User: Which surface of the target does this nanobody cover? The target is subunit IIB of a PTS fructose transporter from Eubacteriales.

Target sequence: MKKIRILSVCGSGTISSAMISQKLAEALRAEGYEMDAVEVNNGQIQNALAAAKYDCICYASPVHGDFDIPCINAIGLLTGMDEEGVIEAVLEVAKSLQ

Starting nanobody: QVQLVESGGSLVQPGGSLRLSCAASGRTSSIYVMGWFRQAPGKEREFVAAIRLLGGSTNYADSAKGRFTLSRDNTKNTVYLQMNSLKPDDTAVYYCAADKTLNGTTLAENYDYWGQGTQVTVSS

Expert: It covers the target's loop from Val63 to Pro70, strand residues Tyr59 and Cys71 to Asn73, and a helix face from Val86 to Ser96. Numbering is sequential along each chain, with no antibody scheme. All structures and binding outcomes here are computed, not measured.

User: The first trial is p.Tyr32Lys/p.Asn103Asp. Binder Tyr32 in CDR1 packs on target Ile69 and Pro70 and hydrogen-bonds to nearby backbone; Asn103 in CDR3 bonds to target Asn73's backbone. Is predicted binding better or worse?

Expert: Far worse, with no reliable pose. Burying the new charges may be costly, but neither mutation can be singled out. The starting design remains the parent, meaning the best so far.

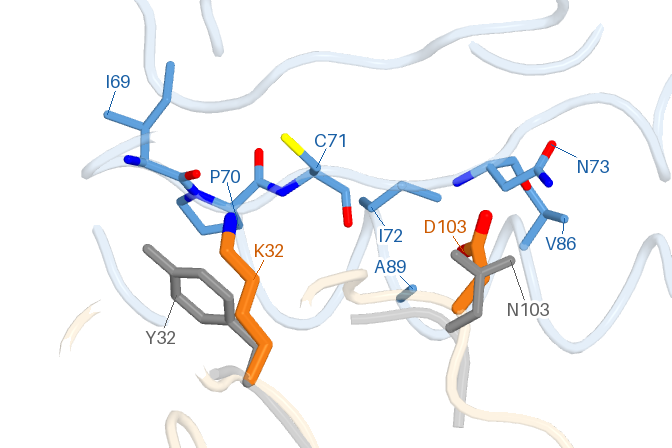
p.Tyr32Lys/p.Asn103Asp overlaid on the parent's pose near target Ile69, Pro70 and Asn73, with old side chains gray, new ones orange and target residues blue. Here and below, any dashes link polar atoms that lie close in one sampled model; the text goes by what most predictions agree on, which may be fewer bonds.

User: Take p.Thr101Val/p.Asn110Asp in CDR3. Thr101 rests on target Tyr59, while Asn110 has no lasting contact. Is predicted binding impaired?

Expert: Not at all; it's enhanced, and this becomes the parent. Val101 touches target Tyr59 and Cys71, while Asp110 stays uninvolved. Binder Arg27 shifts its salt bridge from target Asp66 to Asp68, and Arg52 gains one with Glu92. Valine may suit this nonpolar patch, though the credit belongs to the pair.

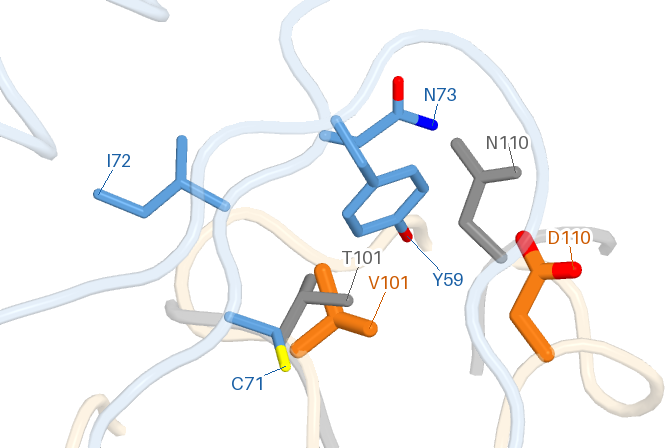
p.Thr101Val/p.Asn110Asp, with target Tyr59 and Cys71.

User: With Tyr32 on target Ile69 and Pro70 and bonded to Asp68's backbone, and Val101 on Tyr59 and Cys71, does p.Tyr32Gln/p.Val101Thr leave predicted binding unchanged?

Expert: Yes, about unchanged, and the parent stays. Gln32 keeps only target Pro70, and Thr101 only Tyr59. Binder Arg52 finds new contacts at target Gly85 and Glu88, perhaps compensating.

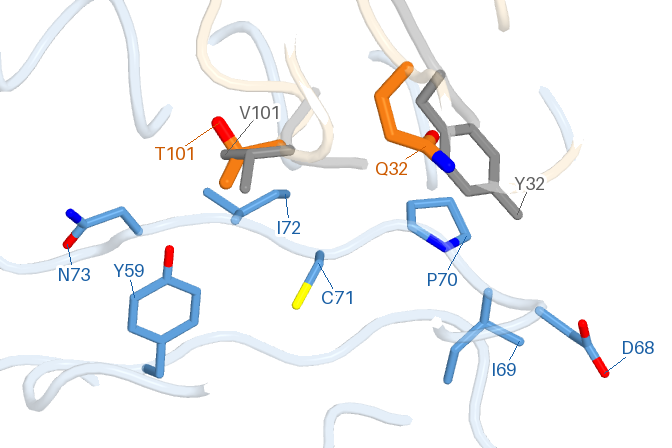
p.Tyr32Gln/p.Val101Thr, with target Tyr59, Ile69 and Pro70.

User: Leu54 in CDR2 lies against target Glu92 and Val93; Asn103 packs on Ile72, Asn73 and Ala89. Tighter or looser predicted binding after p.Leu54Arg/p.Asn103Leu?

Expert: Much looser, and the model cannot place the binder with confidence. Arginine may crowd the helix, and leucine lacks asparagine's hydrogen-bonding amide. Either could be responsible.

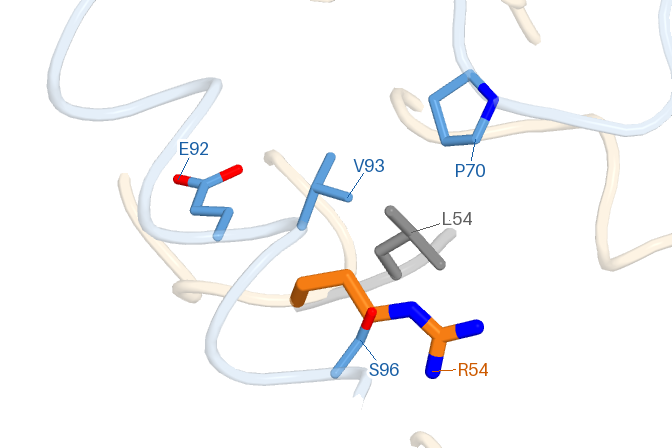
p.Leu54Arg, with target Glu92 and Val93.

User: Does p.Tyr32Trp/p.Asn103Tyr improve predicted binding? Tyr32 still covers target Ile69 and Pro70, and Asn103 bonds to Asn73's backbone.

Expert: No, it makes it far worse. Trp32 keeps the packing without the bond to target Asp68's backbone. Tyr103 leaves Asn73 and bonds to target Asp82, while its binder neighbours lose some packing. The larger rings may unsettle CDR3's fit.

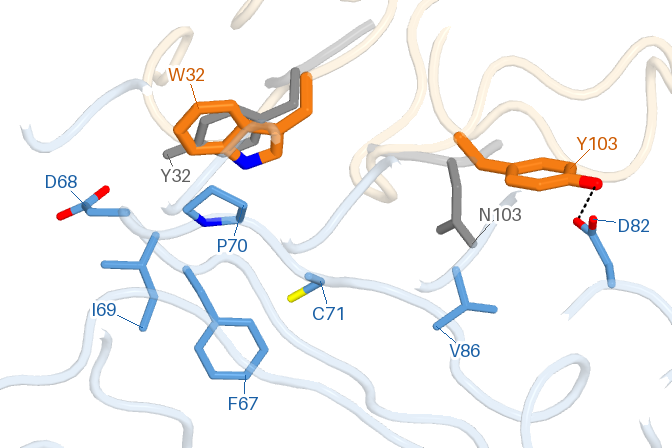
p.Tyr32Trp/p.Asn103Tyr, with target Ile69, Pro70 and Asp82.

User: Lys100 in CDR3 bonds to target Gly65's backbone. Leu102 pairs backbone to backbone with Cys71 and touches Ile72, Ala89 and Glu92. Tell me whether p.Lys100Leu/p.Leu102Met is predicted to bind better or worse than the parent.

Expert: Far worse. Leu100 has no stable contact, and Met102 keeps the pairing but shifts to target Pro70, Glu92 and Val93. CDR1 also loses its bonds to Asp68. Removing lysine's amine may release the target loop, though methionine could contribute.

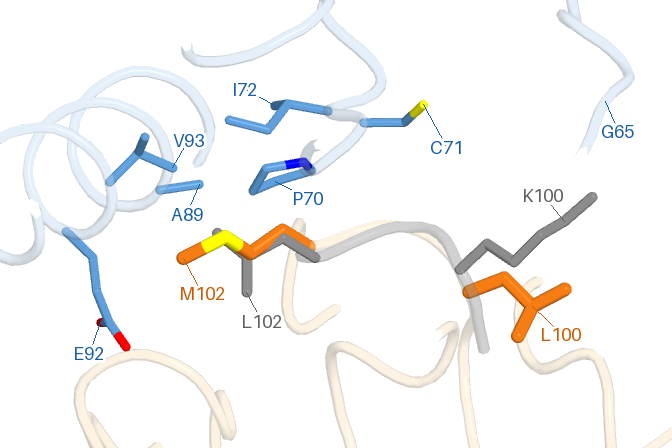
p.Lys100Leu/p.Leu102Met, with target Gly65, Cys71 and Val93.

User: Is predicted binding impaired by p.Leu54Phe alone, replacing the leucine against target Glu92 and Val93?

Expert: Yes, severely. Phe54 touches target Pro70, Val93 and Ser96, and binder Gly55 loses its backbone bond to Glu92. Although new hydrogen bonds appear elsewhere, the ring is probably too bulky for a good fit against the helix.

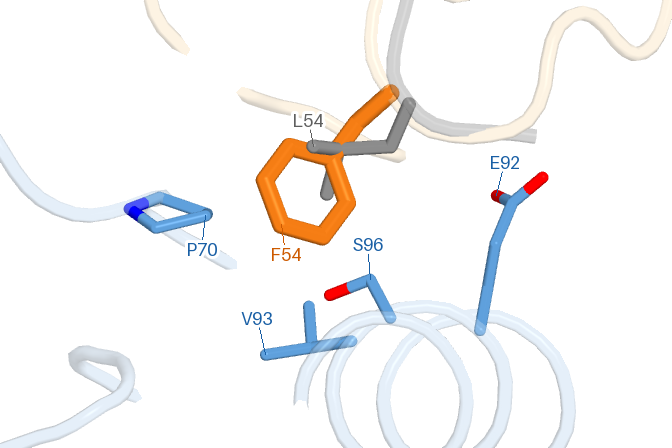
p.Leu54Phe, with target Pro70, Val93 and Ser96.

User: Arg52 in CDR2 forms salt bridges with target Glu88 and Glu92, and Leu54 touches Glu92 and Val93. Does p.Arg52Asn/p.Leu54Val leave predicted binding unchanged?

Expert: No, it goes down. Asn52 hydrogen-bonds to target Glu92 and Val54 packs on it, but the salt bridges are gone. A neutral amide is probably a poor substitute for arginine on this acidic face.

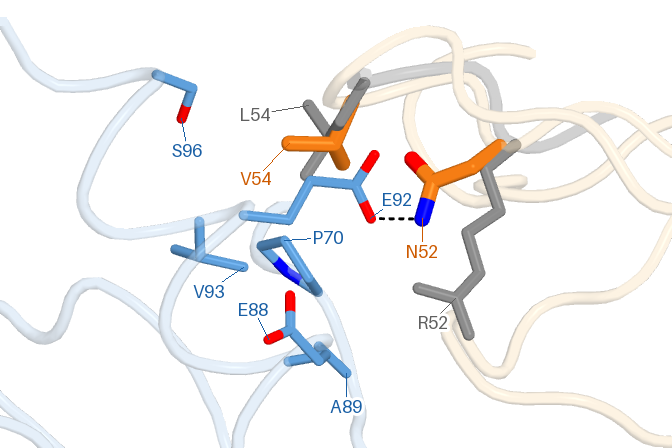
p.Arg52Asn/p.Leu54Val, with target Glu88, Glu92 and Val93.

User: In CDR1, Arg27 rests on target Asp66 and pairs with Asp68, while Ser30 grazes Asp66 and Phe67. Tighter or looser in the model after p.Arg27Ile/p.Ser30Asp?

Expert: Much looser, with no dependable pose. The pair removes a positive charge and adds a negative one beside an acidic loop, which plausibly turns attraction into repulsion.

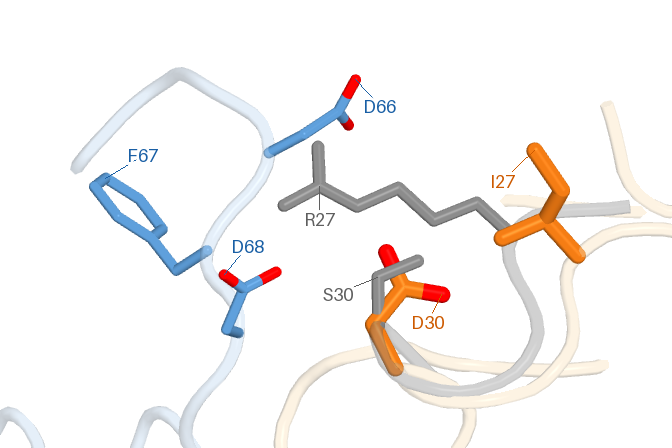
p.Arg27Ile/p.Ser30Asp, with target Asp66, Phe67 and Asp68.

User: Leu102 and Asn103 lie along the target strand, bonding to the backbones of Cys71 and Asn73 respectively. Does p.Leu102Phe/p.Asn103His improve predicted binding?

Expert: No, it makes it far worse, and the binder's placement becomes uncertain. Adjacent rings may not fit where CDR3 runs so close to the strand.

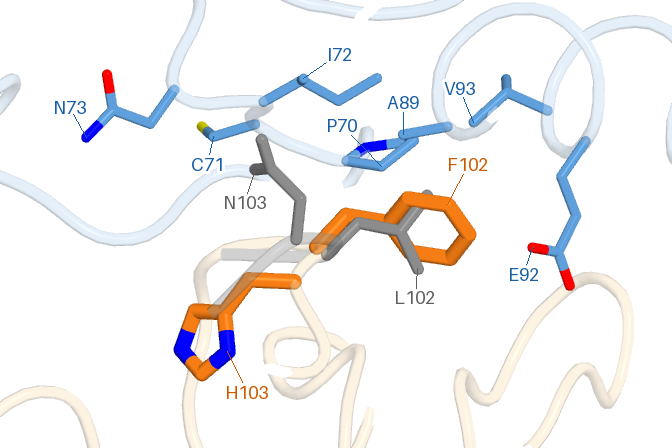
p.Leu102Phe/p.Asn103His, with target Cys71, Ile72 and Asn73.

User: Now take p.Leu54Val alone, where the leucine touches target Glu92 and Val93. Is that predicted to be better or worse than the parent?

Expert: Better, and it is carried forward. Val54 touches just target Val93, while binder Arg52 gains Ala89 and Tyr32 adds bonds to the loop's backbone, though some other contacts lapse. A smaller side chain probably lets the binder settle more comfortably. This also points to Asn52 as the liability in the earlier pair.

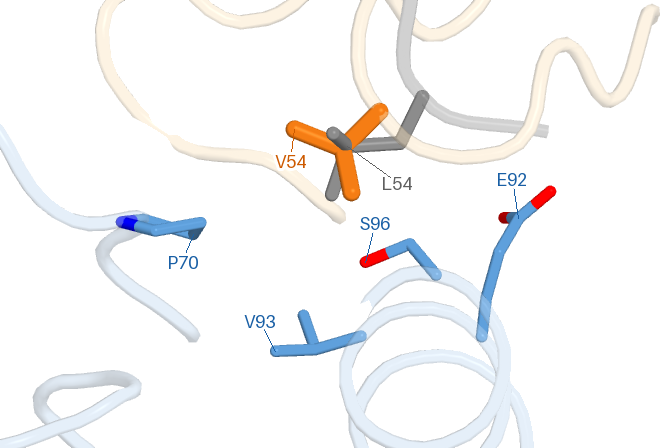
p.Leu54Val, with target Glu92 and Val93.

User: Val101 now touches only target Tyr59. Is predicted binding impaired by p.Val101Gln?

Expert: Yes, impaired. Gln101 packs on target Tyr59 and adds a hydrogen bond to it, but binder Arg52 loses its salt bridges. The longer side chain may shift the binder at a spot better suited to compact ones.

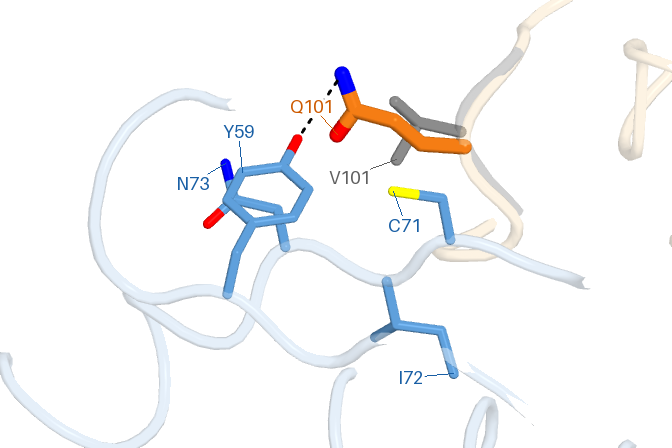
p.Val101Gln, with target Tyr59 and Cys71.

User: Tyr32 bonds to the target backbone from Phe67 to Ile69, and Asn103 to that of Asn73. Does p.Tyr32Trp/p.Asn103Thr leave predicted binding unchanged?

Expert: No, it goes down. Trp32 packs on target Asp68, Ile69 and Pro70 without those bonds, and Thr103 only brushes Asn73. Threonine may be too short to replace asparagine, though tryptophan's share is unknown.

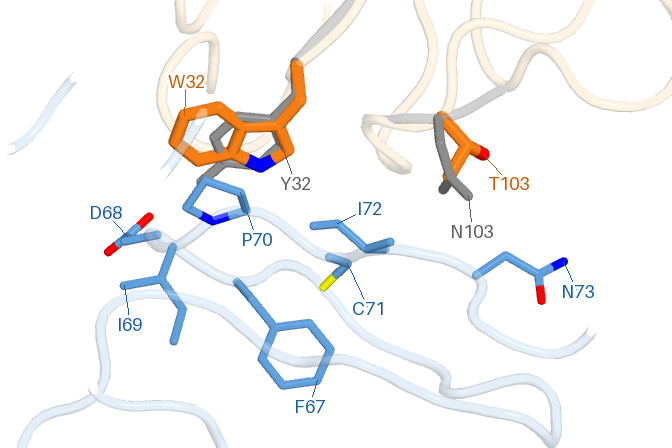
p.Tyr32Trp/p.Asn103Thr, with target Ile69, Pro70 and Asn73.

User: Tighter or looser predicted binding after p.Tyr32Phe/p.Gly104Arg? Tyr32 has those same backbone bonds, and Gly104 in CDR3 makes no regular target contact.

Expert: Tighter, giving a new parent. Phe32 packs on target Asp68, Ile69 and Pro70, and Arg104 rests on Asn73. Binder Lys100 gives up a salt bridge to Asp66 but gains backbone bonds to Val63 and Cys71. The tyrosine hydroxyl appears dispensable here, although neither mutation is tested alone.

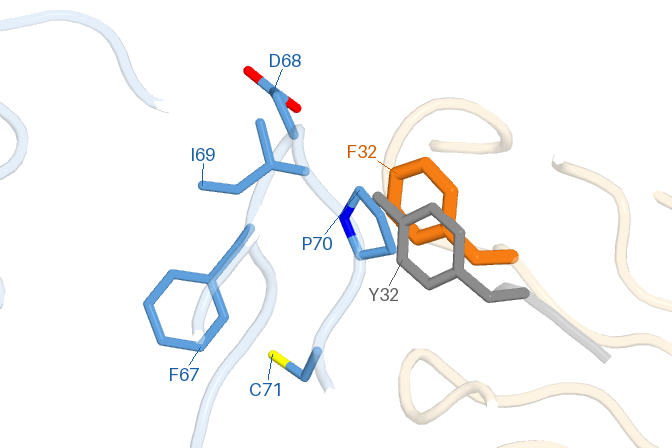
p.Tyr32Phe, with target Asp68, Ile69 and Pro70.

User: Ser57 in CDR2 hydrogen-bonds to target Glu92 through side chain and backbone. Does p.Ser57Asp improve predicted binding?

Expert: No, it makes it worse. Asp57 still touches target Glu92 but loses the bonds, and its negative charge sits near Glu88 and Glu92. Repulsion is the likely cause.

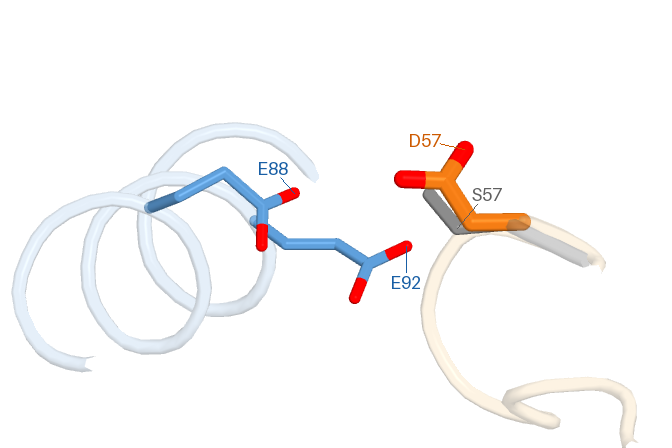
p.Ser57Asp, with target Glu88 and Glu92.

User: Gly55 in CDR2 skims target Glu92 and Ser96, while Asn103 holds Ile72 and Asn73. Tell me whether p.Gly55Tyr/p.Asn103Ser is predicted to bind better or worse.

Expert: Far worse. Tyr55 packs on target Glu92 and Lys95, but Ser103 loses steady contact, and binder Ser57 and Lys100 each lose a backbone bond. Losing the asparagine may loosen CDR3, and the ring may also displace CDR2.

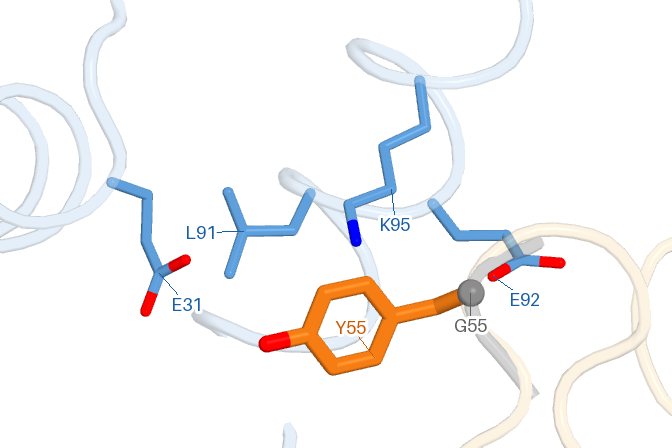
p.Gly55Tyr near target Glu92 and Lys95, with the parent overlaid on the new pose.

User: Is predicted binding impaired by p.Ser57Arg/p.Leu102Arg? Ser57 bonds to target Glu92, and Leu102 packs on Pro70 and Ile72.

Expert: Yes, badly, and no trustworthy pose emerges. Arg102 would put a charge into a nonpolar patch, the likelier problem, but Arg57 is not tested separately.

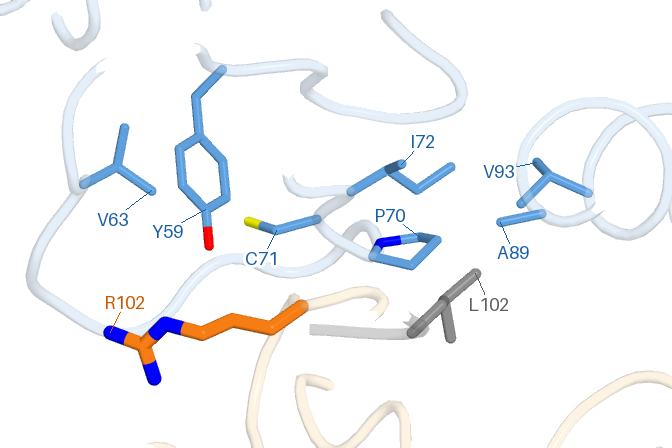
p.Leu102Arg overlaid on the parent's pose, with target Pro70, Cys71 and Ile72.

User: Gly56 in CDR2 only just reaches target Glu92. Does p.Gly56Asn leave predicted binding unchanged?

Expert: Yes, essentially, so the parent is kept. Asn56 is equally marginal against target Glu92, suggesting that this position lies at the interface's rim.

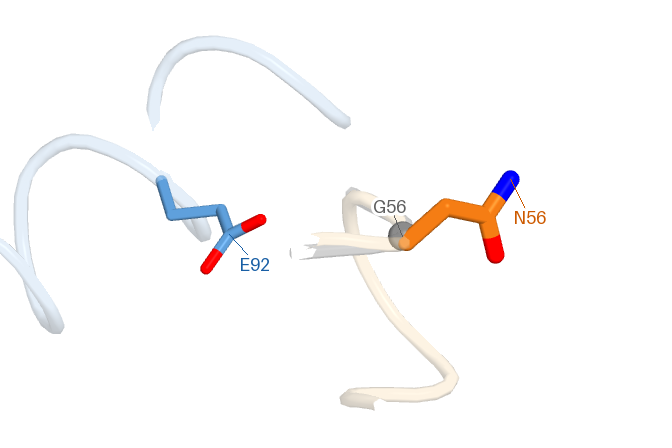
p.Gly56Asn, with target Glu92.

User: Which design is best overall, and what does this target want?

Expert: The best carries p.Tyr32Phe/p.Leu54Val/p.Thr101Val/p.Gly104Arg/p.Asn110Asp. It is predicted to bind far better than the start, with a confidently modelled interface.

Final sequence: QVQLVESGGSLVQPGGSLRLSCAASGRTSSIFVMGWFRQAPGKEREFVAAIRLVGGSTNYADSAKGRFTLSRDNTKNTVYLQMNSLKPDDTAVYYCAADKVLNRTTLAEDYDYWGQGTQVTVSS

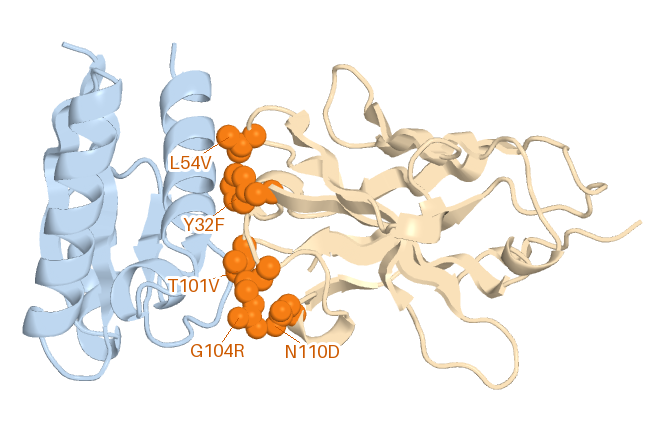
The whole final complex, with the target pale blue, the binder pale orange and side chains that differ from the start as orange spheres.

The predictions favor a CDR3 lying closely along the target strand. Binder Lys100 bonds to the target's backbone, a compact residue at 101 meets Tyr59, and Leu102 pairs with Cys71 while packing on Pro70 and Ile72. Asn103 bonds to Asn73's backbone, with Arg104 alongside. Every variant replacing Leu102 or Asn103 fares worse, though always with a second mutation present.

On either side, they favor positive charges and hydrogen-bond donors facing the target's acids: binder Arg27 at Asp66 and Asp68, Arg52 at Glu88 and Glu92, and Ser57 at Glu92. Binder Phe32 suits target Ile69 and Pro70, though position 32 shows some tolerance, and a small nonpolar residue at 54 suits target Val93.

They disfavor a bulky ring at binder position 54, glutamine at 101 and negative charge at 57. Less certainly, they argue against an acid at 30, charge at 102, and rings at 102 or 103.